The starting design is a nanobody that sits against a helical stretch of a PadR-type transcription regulator N-terminal domain protein from Bacilli. Its structures are computed, and every effect on binding described here comes from calculation rather than experiment.

Target: MTGKIDSQLLKGVLTGCILQLLTQEELYGYTLSERLADNGFSEISNGTIYPLLLSMEKKGWITGQMRESESGPKRKYYSVTPDGQAELLHFKNQWQLLKQNVNQVMRGAEDE

Starting nanobody: EVQLVESGGGLVQAGGSLRLSCVASGIDIDDNVMAWYRQPPGNERDWVATILNELTLYADSVKGRFTVSRDNAKNTLYLQMNSLEPEDTATYYCWDRKEKIWGQGTLVTVSS

Folding the sequences together gives this model.
């Protein structure tokens, strides 16, 4: 079995990962894909990332601004809003609870 | 009526410490995402720290020097600021996620 994660599983966690990356720097879609790949999220399609960014923008967690690029077309750069920063902390809390519970179930199965 | 009122700002020498308070009324800070932001003179409002119960996040520029905390009995959010630098000079605001309101701010001036 090779390293692709099903999109249903990814969508639940990618939002939090995107928020974390955007608190570190303003990014646009391509560079965001690159940063996700740097963290092991290889082969995530634009068909997965773009709808998430639109949803997050509609929820008010991020804002986008078109900016000039030195060597290419204008790009939409994203930054995190106060509500998005709050959502990131909420996600970190939820992820720790979920991770702990899932690991406990999986560890119990392995120990038998 | 929901209000956030910051206090504790003032003039302090570089290397010094201050503790800021944000008293909430009309809203419970328990189980609410609360945050500190700051606005340096002539600049945009910058994120400082966010807290949800026991979980905290800090901007890189303040990590290790600032500590956010809360006292639920007093319905008060705190920001302990140590090892202050002139670059920490700003008006400090508290913010809450439930009502998405800002306090009026408290001015901190750090002299060299």
């Amino acid at each position: 079995m090779t390293g692709k994660i099903d999109s249903q599983l990814l969508k639940g966690v990618l939002t939090g990962c995107i928020l974390q990356l955007l608190t570190q720097e303003e990014l646009y879609g391509y560079t965001l894909s690159e940063r996700l790949a740097d963290n092991g999220f290889s082969e995530i399609s634009n068909g997965t990332i773009y709808p998430l960014l639109l949803s997050m923008e509609k929820k008010g967690w991020i804002t986008g601004q078109m900016r000039e690029s030195e060597s290419g077309p204008k790009r939409k750069y994203y930054s995190v809003t106060p509500d998005g920063q709050a959502e990131l902390l909420h996600f970190k809390n939820q992820w720790q609870l979920l991770k702990q519970n899932v690991n406990q179930v999986m560890r119990g199965a392995e120990d038998e | 009526e929901v209000q956030l009122v910051e206090s504790g700002g003032g003039l302090v020498q570089a290397g010094g410490s201050l503790r800021l308070s944000c008293v909430a009324s009309g809203i419970d800070i328990d189980d609410n995402v609360m945050a500190w932001y700051r606005q340096p003179p002539g600049n945009e409002r910058d994120w400082v720290a966010t807290i949800l119960n026991e979980l905290t996040l800090y901007a890189d520029s303040v990590k290790g020097r600032f500590t956010v905390s809360r006292d639920n009995a007093k319905n008060t959010l705190y920001l302990q600021m140590n090892s202050l630098e002139p670059e920490d000079t700003a008006t400090y605001y508290c913010w809450d996620r439930k009502e998405k309101i800002w306090g009026q701010g408290t001015l901190v001036t750090v002299s060299s």

Residues are numbered sequentially along each chain, not by an antibody scheme. At one end of the target helix, the nanobody's Tyr37, Trp95 and Trp102 gather around Pro82. Trp95 also touches target Asp83 and Ala86, while Trp47 lies against Gln85 and Val33 against Ala86. From CDR3, Arg97 forms salt bridges with target Asp83 and Glu87, and Lys100 pairs with Asp83.

Farther along, the CDR2 residues Thr50, Leu52, Leu55 and Leu57 surround target Leu89. Leu55 also reaches Asn93, and Leu57 reaches Leu88 and Lys92. Each step mutates the working design, the best one so far, and is compared with it.

## Step 1: positions 30 and 33

The p.Asp30Gly + p.Val33Ile variant is predicted to gain affinity for the target. Position 30 in CDR1 makes no lasting contact before or after. Ile33 rests on target Ala86 as valine did, and the binder's Leu52 now reaches Asn93. Isoleucine's extra carbon may fill the space beside the small alanine better, though this step cannot separate the mutations. Both enter the working design.

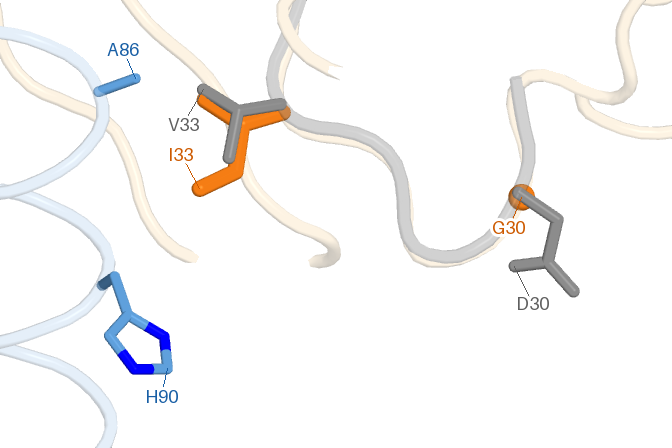
p.Asp30Gly + p.Val33Ile near target Ala86 and His90, with old side chains in gray, new ones in orange and target residues in blue. Each close-up shows one of several predicted models, with close polar atoms joined by dashes; a bond that most other predictions lack is treated as absent in the text.

## Step 2: positions 55 and 97

For the binder carrying p.Leu55Ser + p.Arg97Ser, the modelled association is strongly disfavored relative to the working design. No reliable pose emerges. Leu55 had covered target Leu89 and Asn93, and Arg97 had paired with Asp83 and Glu87. Short, neutral serine is a poor substitute for either a hydrophobic contact or a salt bridge, so either loss could be responsible.

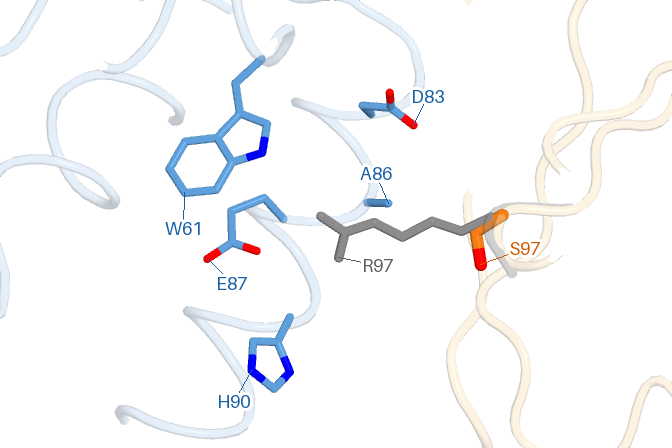
p.Arg97Ser with target Trp61, Asp83, Ala86, Glu87 and His90.

## Step 3: positions 33 and 95

Carrying p.Ile33Leu + p.Trp95Asn, the binder is expected to attach far less firmly. Its placement becomes uncertain. Asparagine offers a small polar group where tryptophan spread across target Pro82, Asp83 and Ala86, and leucine shifts the branch point of the side chain facing Ala86. Either may spoil the fit.

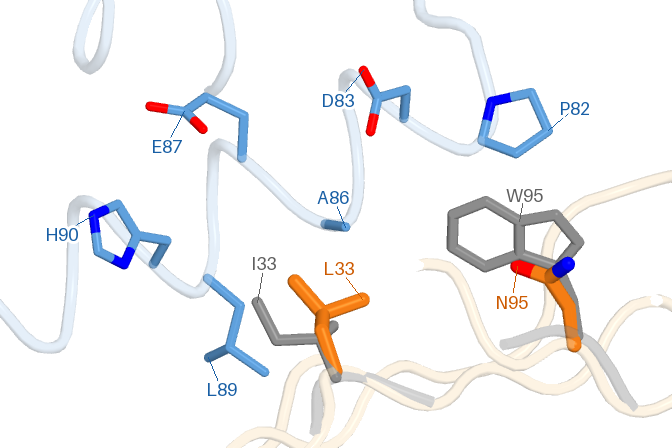
p.Ile33Leu + p.Trp95Asn laid onto the earlier design's pose, with target Pro82, Asp83, Ala86, Glu87, Leu89 and His90.

## Step 4: position 33

The p.Ile33Val variant is predicted to lose affinity. Valine still meets target Ala86, but the contact between the binder's Leu52 and target Asn93 disappears. Because Gly30 remains, this points to isoleucine as a contributor in step 1, perhaps by helping to seat CDR2. Ile33 stays.

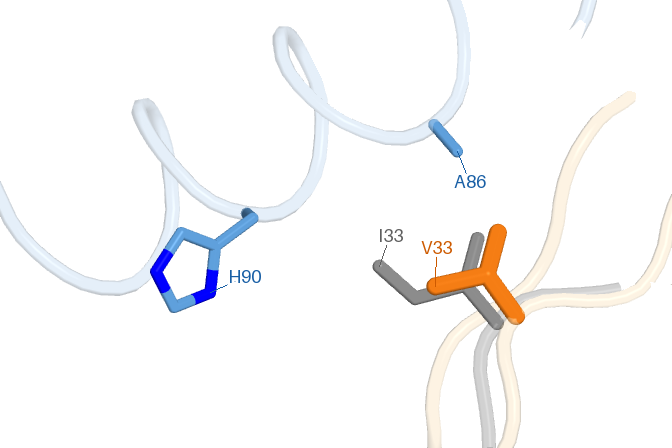
p.Ile33Val beside target Ala86 and His90.

## Step 5: position 55

With p.Leu55Phe, the computed association is less favorable than the working design's. Phenylalanine keeps target Asn93 but loses Leu89, and the binder's distant Lys100 comes off Asp83. A flat ring probably nests against the target's leucine less well than a branched aliphatic chain, so Leu55 is retained.

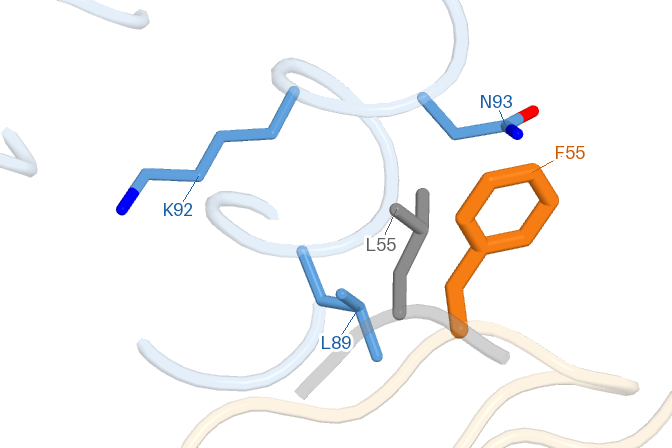
p.Leu55Phe with target Leu89, Lys92 and Asn93.

## Step 6: position 57

Carrying p.Leu57Met, the binder should attach more firmly, according to the prediction. Methionine touches target Leu88, Leu89 and Lys92, just as leucine did, so the contacts alone do not explain the gain. Its flexible, unbranched chain may settle more comfortably among the leucines and the lysine's hydrocarbon stem. Met57 joins the working design.

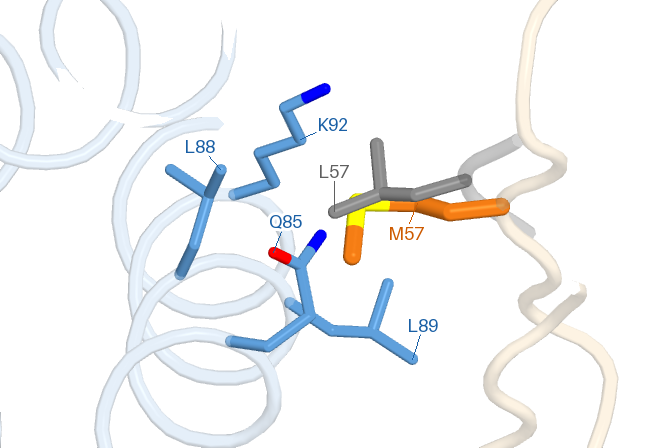
p.Leu57Met with target Gln85, Leu88, Leu89 and Lys92.

## Step 7: position 51

The p.Ile51Met variant is expected to keep roughly the affinity of the working design. Both side chains only graze target Leu89, which suggests that this CDR2 position adds little directly. Ile51 remains.

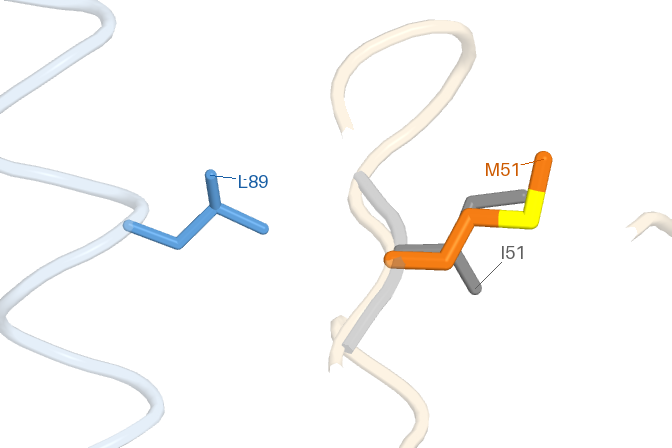
p.Ile51Met near target Leu89.

## Step 8: positions 57 and 100

For the binder carrying p.Met57Lys + p.Lys100His, the predicted association is heavily disfavored. Lys57 holds on to target Leu88 but gives up Leu89 and Lys92. It plausibly suffers from bringing a positive charge to a hydrophobic patch beside another lysine. His100 makes a hydrogen bond to target Asp83, where lysine had packed, but is usually uncharged. The share of each mutation is unknown, and neither is kept.

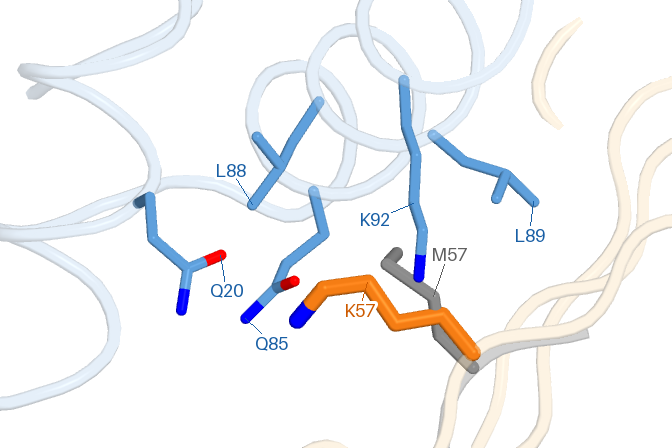
p.Met57Lys with target Gln20, Gln85, Leu88, Leu89 and Lys92.

## Step 9: position 33

With p.Ile33Phe, the binder is modelled as attaching much less firmly. The calculation finds no dependable pose. Isoleucine fitted against target Ala86 in the middle of the interface, and a phenyl ring is probably too bulky to let the surrounding surfaces meet.

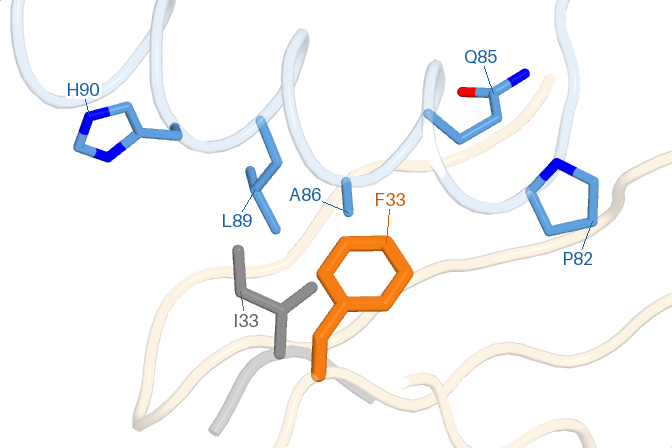
p.Ile33Phe with target Pro82, Gln85, Ala86, Leu89 and His90.

## Step 10: position 52

The p.Leu52Tyr variant should have about the same predicted affinity as the working design. Tyrosine lies against target Leu89 and Asn93, as leucine does. There seems to be room for a ring here but no reward for it, and Leu52 stays.

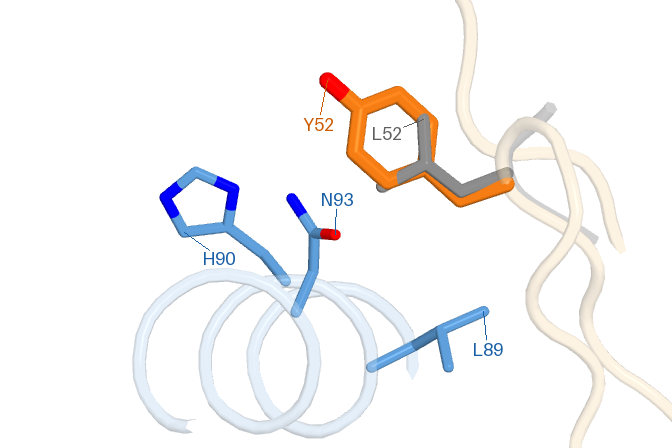
p.Leu52Tyr with target Leu89, His90 and Asn93.

## Step 11: position 50

For the binder carrying p.Thr50Ser, the computed association is favored over the working design. Threonine pressed against target Leu89, whereas serine only brushes Leu89 and Gln85. Meanwhile, the binder's Leu55 gains a contact with target Lys92. Removing a methyl group may let the rest of CDR2 settle better against the helix. Ser50 is carried forward.

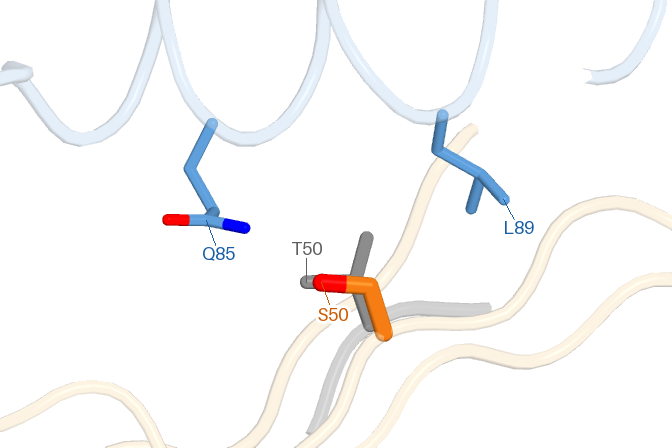
p.Thr50Ser beside target Gln85 and Leu89.

## Step 12: positions 51 and 57

Carrying p.Ile51Leu + p.Met57Tyr, the binder is predicted to hold the target less firmly. Leu51 loses isoleucine's light touch on target Leu89, and Tyr57 keeps Leu89 but not Leu88 or Lys92. The binder's Leu52 and Leu55 also leave Leu89, and Ile33 loses a contact it has by now made with His90. A stiff ring at 57 could be displacing the loop, though Leu51 may contribute. Both are dropped.

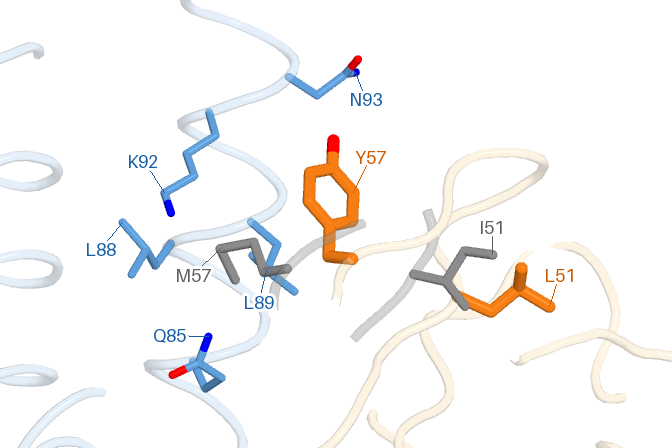
p.Ile51Leu + p.Met57Tyr with target Gln85, Leu88, Leu89, Lys92 and Asn93.

## Step 13: position 31

The p.Asp31Gly variant is expected to bind about as well as the working design. Neither residue makes a consistent contact with the target, which fits the lack of effect. Asp31 remains.

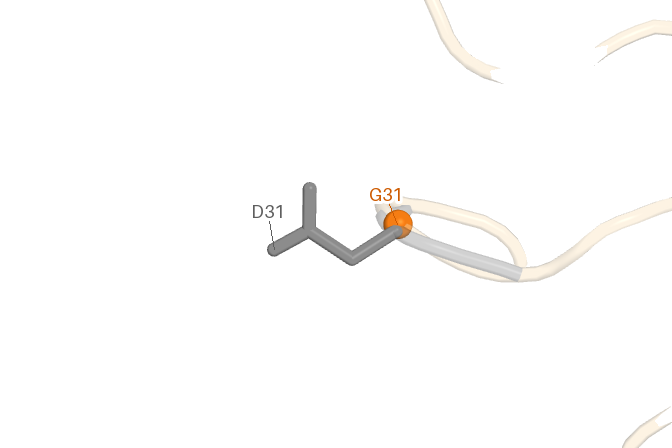
p.Asp31Gly, with no target residue close enough to be drawn.

## Step 14: positions 33 and 51

With p.Ile33Glu + p.Ile51Leu, the modelled association is far less favorable. No trustworthy pose is found. Ile33 had packed against target Ala86 and His90, and burying a carboxylate there is likely to be costly. Ile51 had only skimmed Leu89, but its replacement is not tested alone and may share the blame.

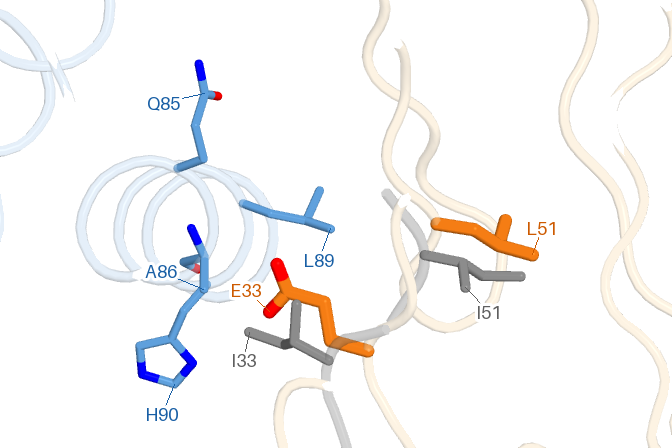
p.Ile33Glu + p.Ile51Leu with target Gln85, Ala86, Leu89 and His90.

## Step 15: position 95

Carrying p.Trp95Phe, the binder is predicted to attach far less firmly. Even this conservative mutation leaves the pose unresolved. Spanning target Pro82, Asp83 and Ala86 apparently takes tryptophan's larger double ring, a reading that also fits the asparagine variant in step 3.

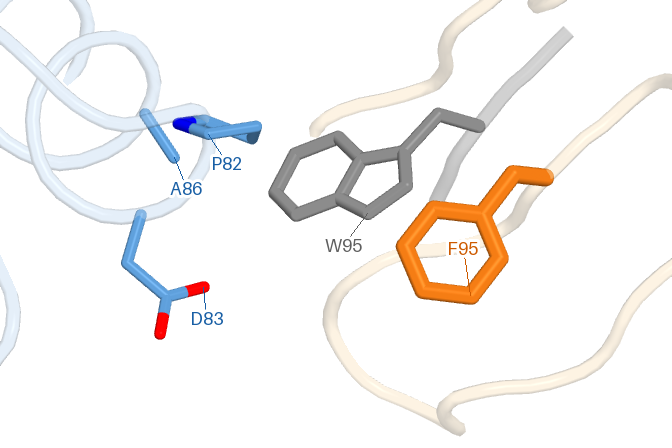
p.Trp95Phe with target Pro82, Asp83 and Ala86.

## Step 16: position 33

The p.Ile33Val variant is predicted to roughly match the working design's affinity. Valine keeps target Ala86 and gives up His90. The same mutation was unfavorable in step 4, but the binder now carries Ser50 and Met57, and this time Leu52 stays on target Asn93. Isoleucine's advantage seems to depend on its surroundings. With nothing gained, Ile33 is retained.

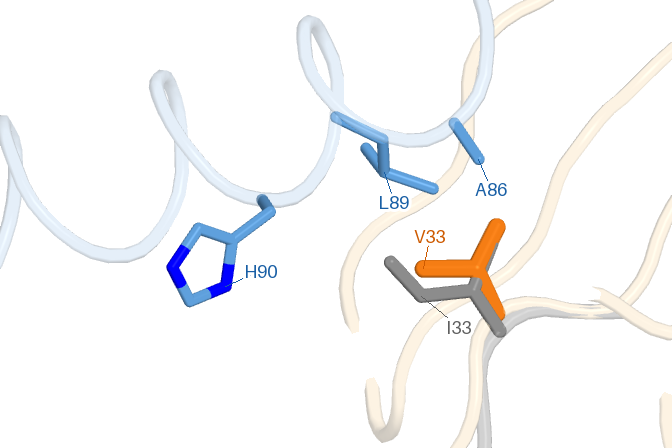
p.Ile33Val with target Ala86, Leu89 and His90.

## Step 17: positions 33 and 52

For the binder carrying p.Ile33Thr + p.Leu52Arg, the computed association is disfavored relative to the working design. Thr33 keeps target Ala86 but not His90. Arg52 loses Asn93 and hardly reaches Leu89, and the binder's Leu55 slips off Lys92. Both mutations add polarity where hydrophobic side chains had packed, so either could be the cause. Neither is adopted.

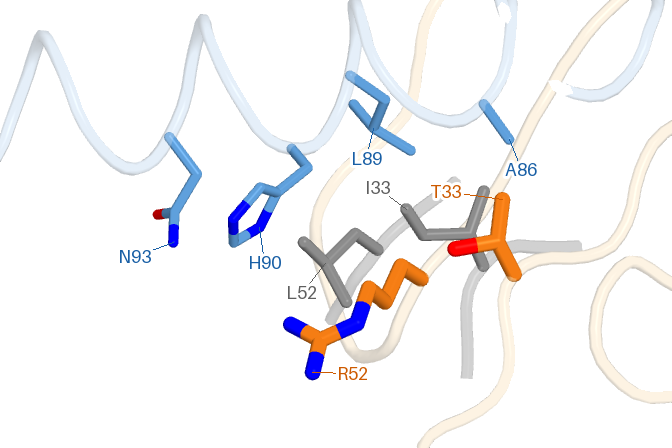
p.Ile33Thr + p.Leu52Arg with target Ala86, Leu89, His90 and Asn93.

## What this target wants

The best design is the one reached in step 11, carrying p.Asp30Gly + p.Val33Ile + p.Thr50Ser + p.Leu57Met. It is predicted to bind far better than the start, with a confidently modelled interface.

Final nanobody: EVQLVESGGGLVQAGGSLRLSCVASGIDIGDNIMAWYRQPPGNERDWVASILNELTMYADSVKGRFTVSRDNAKNTLYLQMNSLEPEDTATYYCWDRKEKIWGQGTLVTVSS

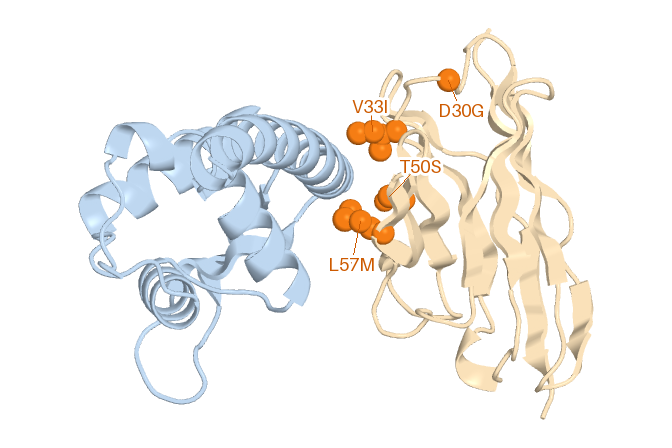
The whole final complex, with the target in pale blue, the binder in pale orange and the side chains that differ from the start as orange spheres.

Around target Pro82, the predictions favor tryptophan at binder position 95, where even phenylalanine falls far short. Tyr37, Trp47 and Trp102 complete that aromatic surface, though they were never varied. Arg97 and Lys100 face the acidic Asp83 and Glu87 patch and look worth keeping, but each was replaced only alongside another mutation.

Opposite target Ala86, position 33 does best with a compact, beta-branched hydrophobic residue: isoleucine, or valine in the later design. Around target Leu88, Leu89, Lys92 and Asn93, the predictions favor a small serine at 50, leucine or tyrosine at 52, leucine at 55 and flexible methionine at 57. Positions 31 and 51 each tolerated their lone mutation.

The predictions argue against phenylalanine at 33 or 55 and against shrinking Trp95. More tentatively, since the evidence comes from paired mutations, they also disfavor a ring at 57 and polar or charged side chains at 33, 52, 55 and 57, where the binder meets the hydrophobic face of the helix.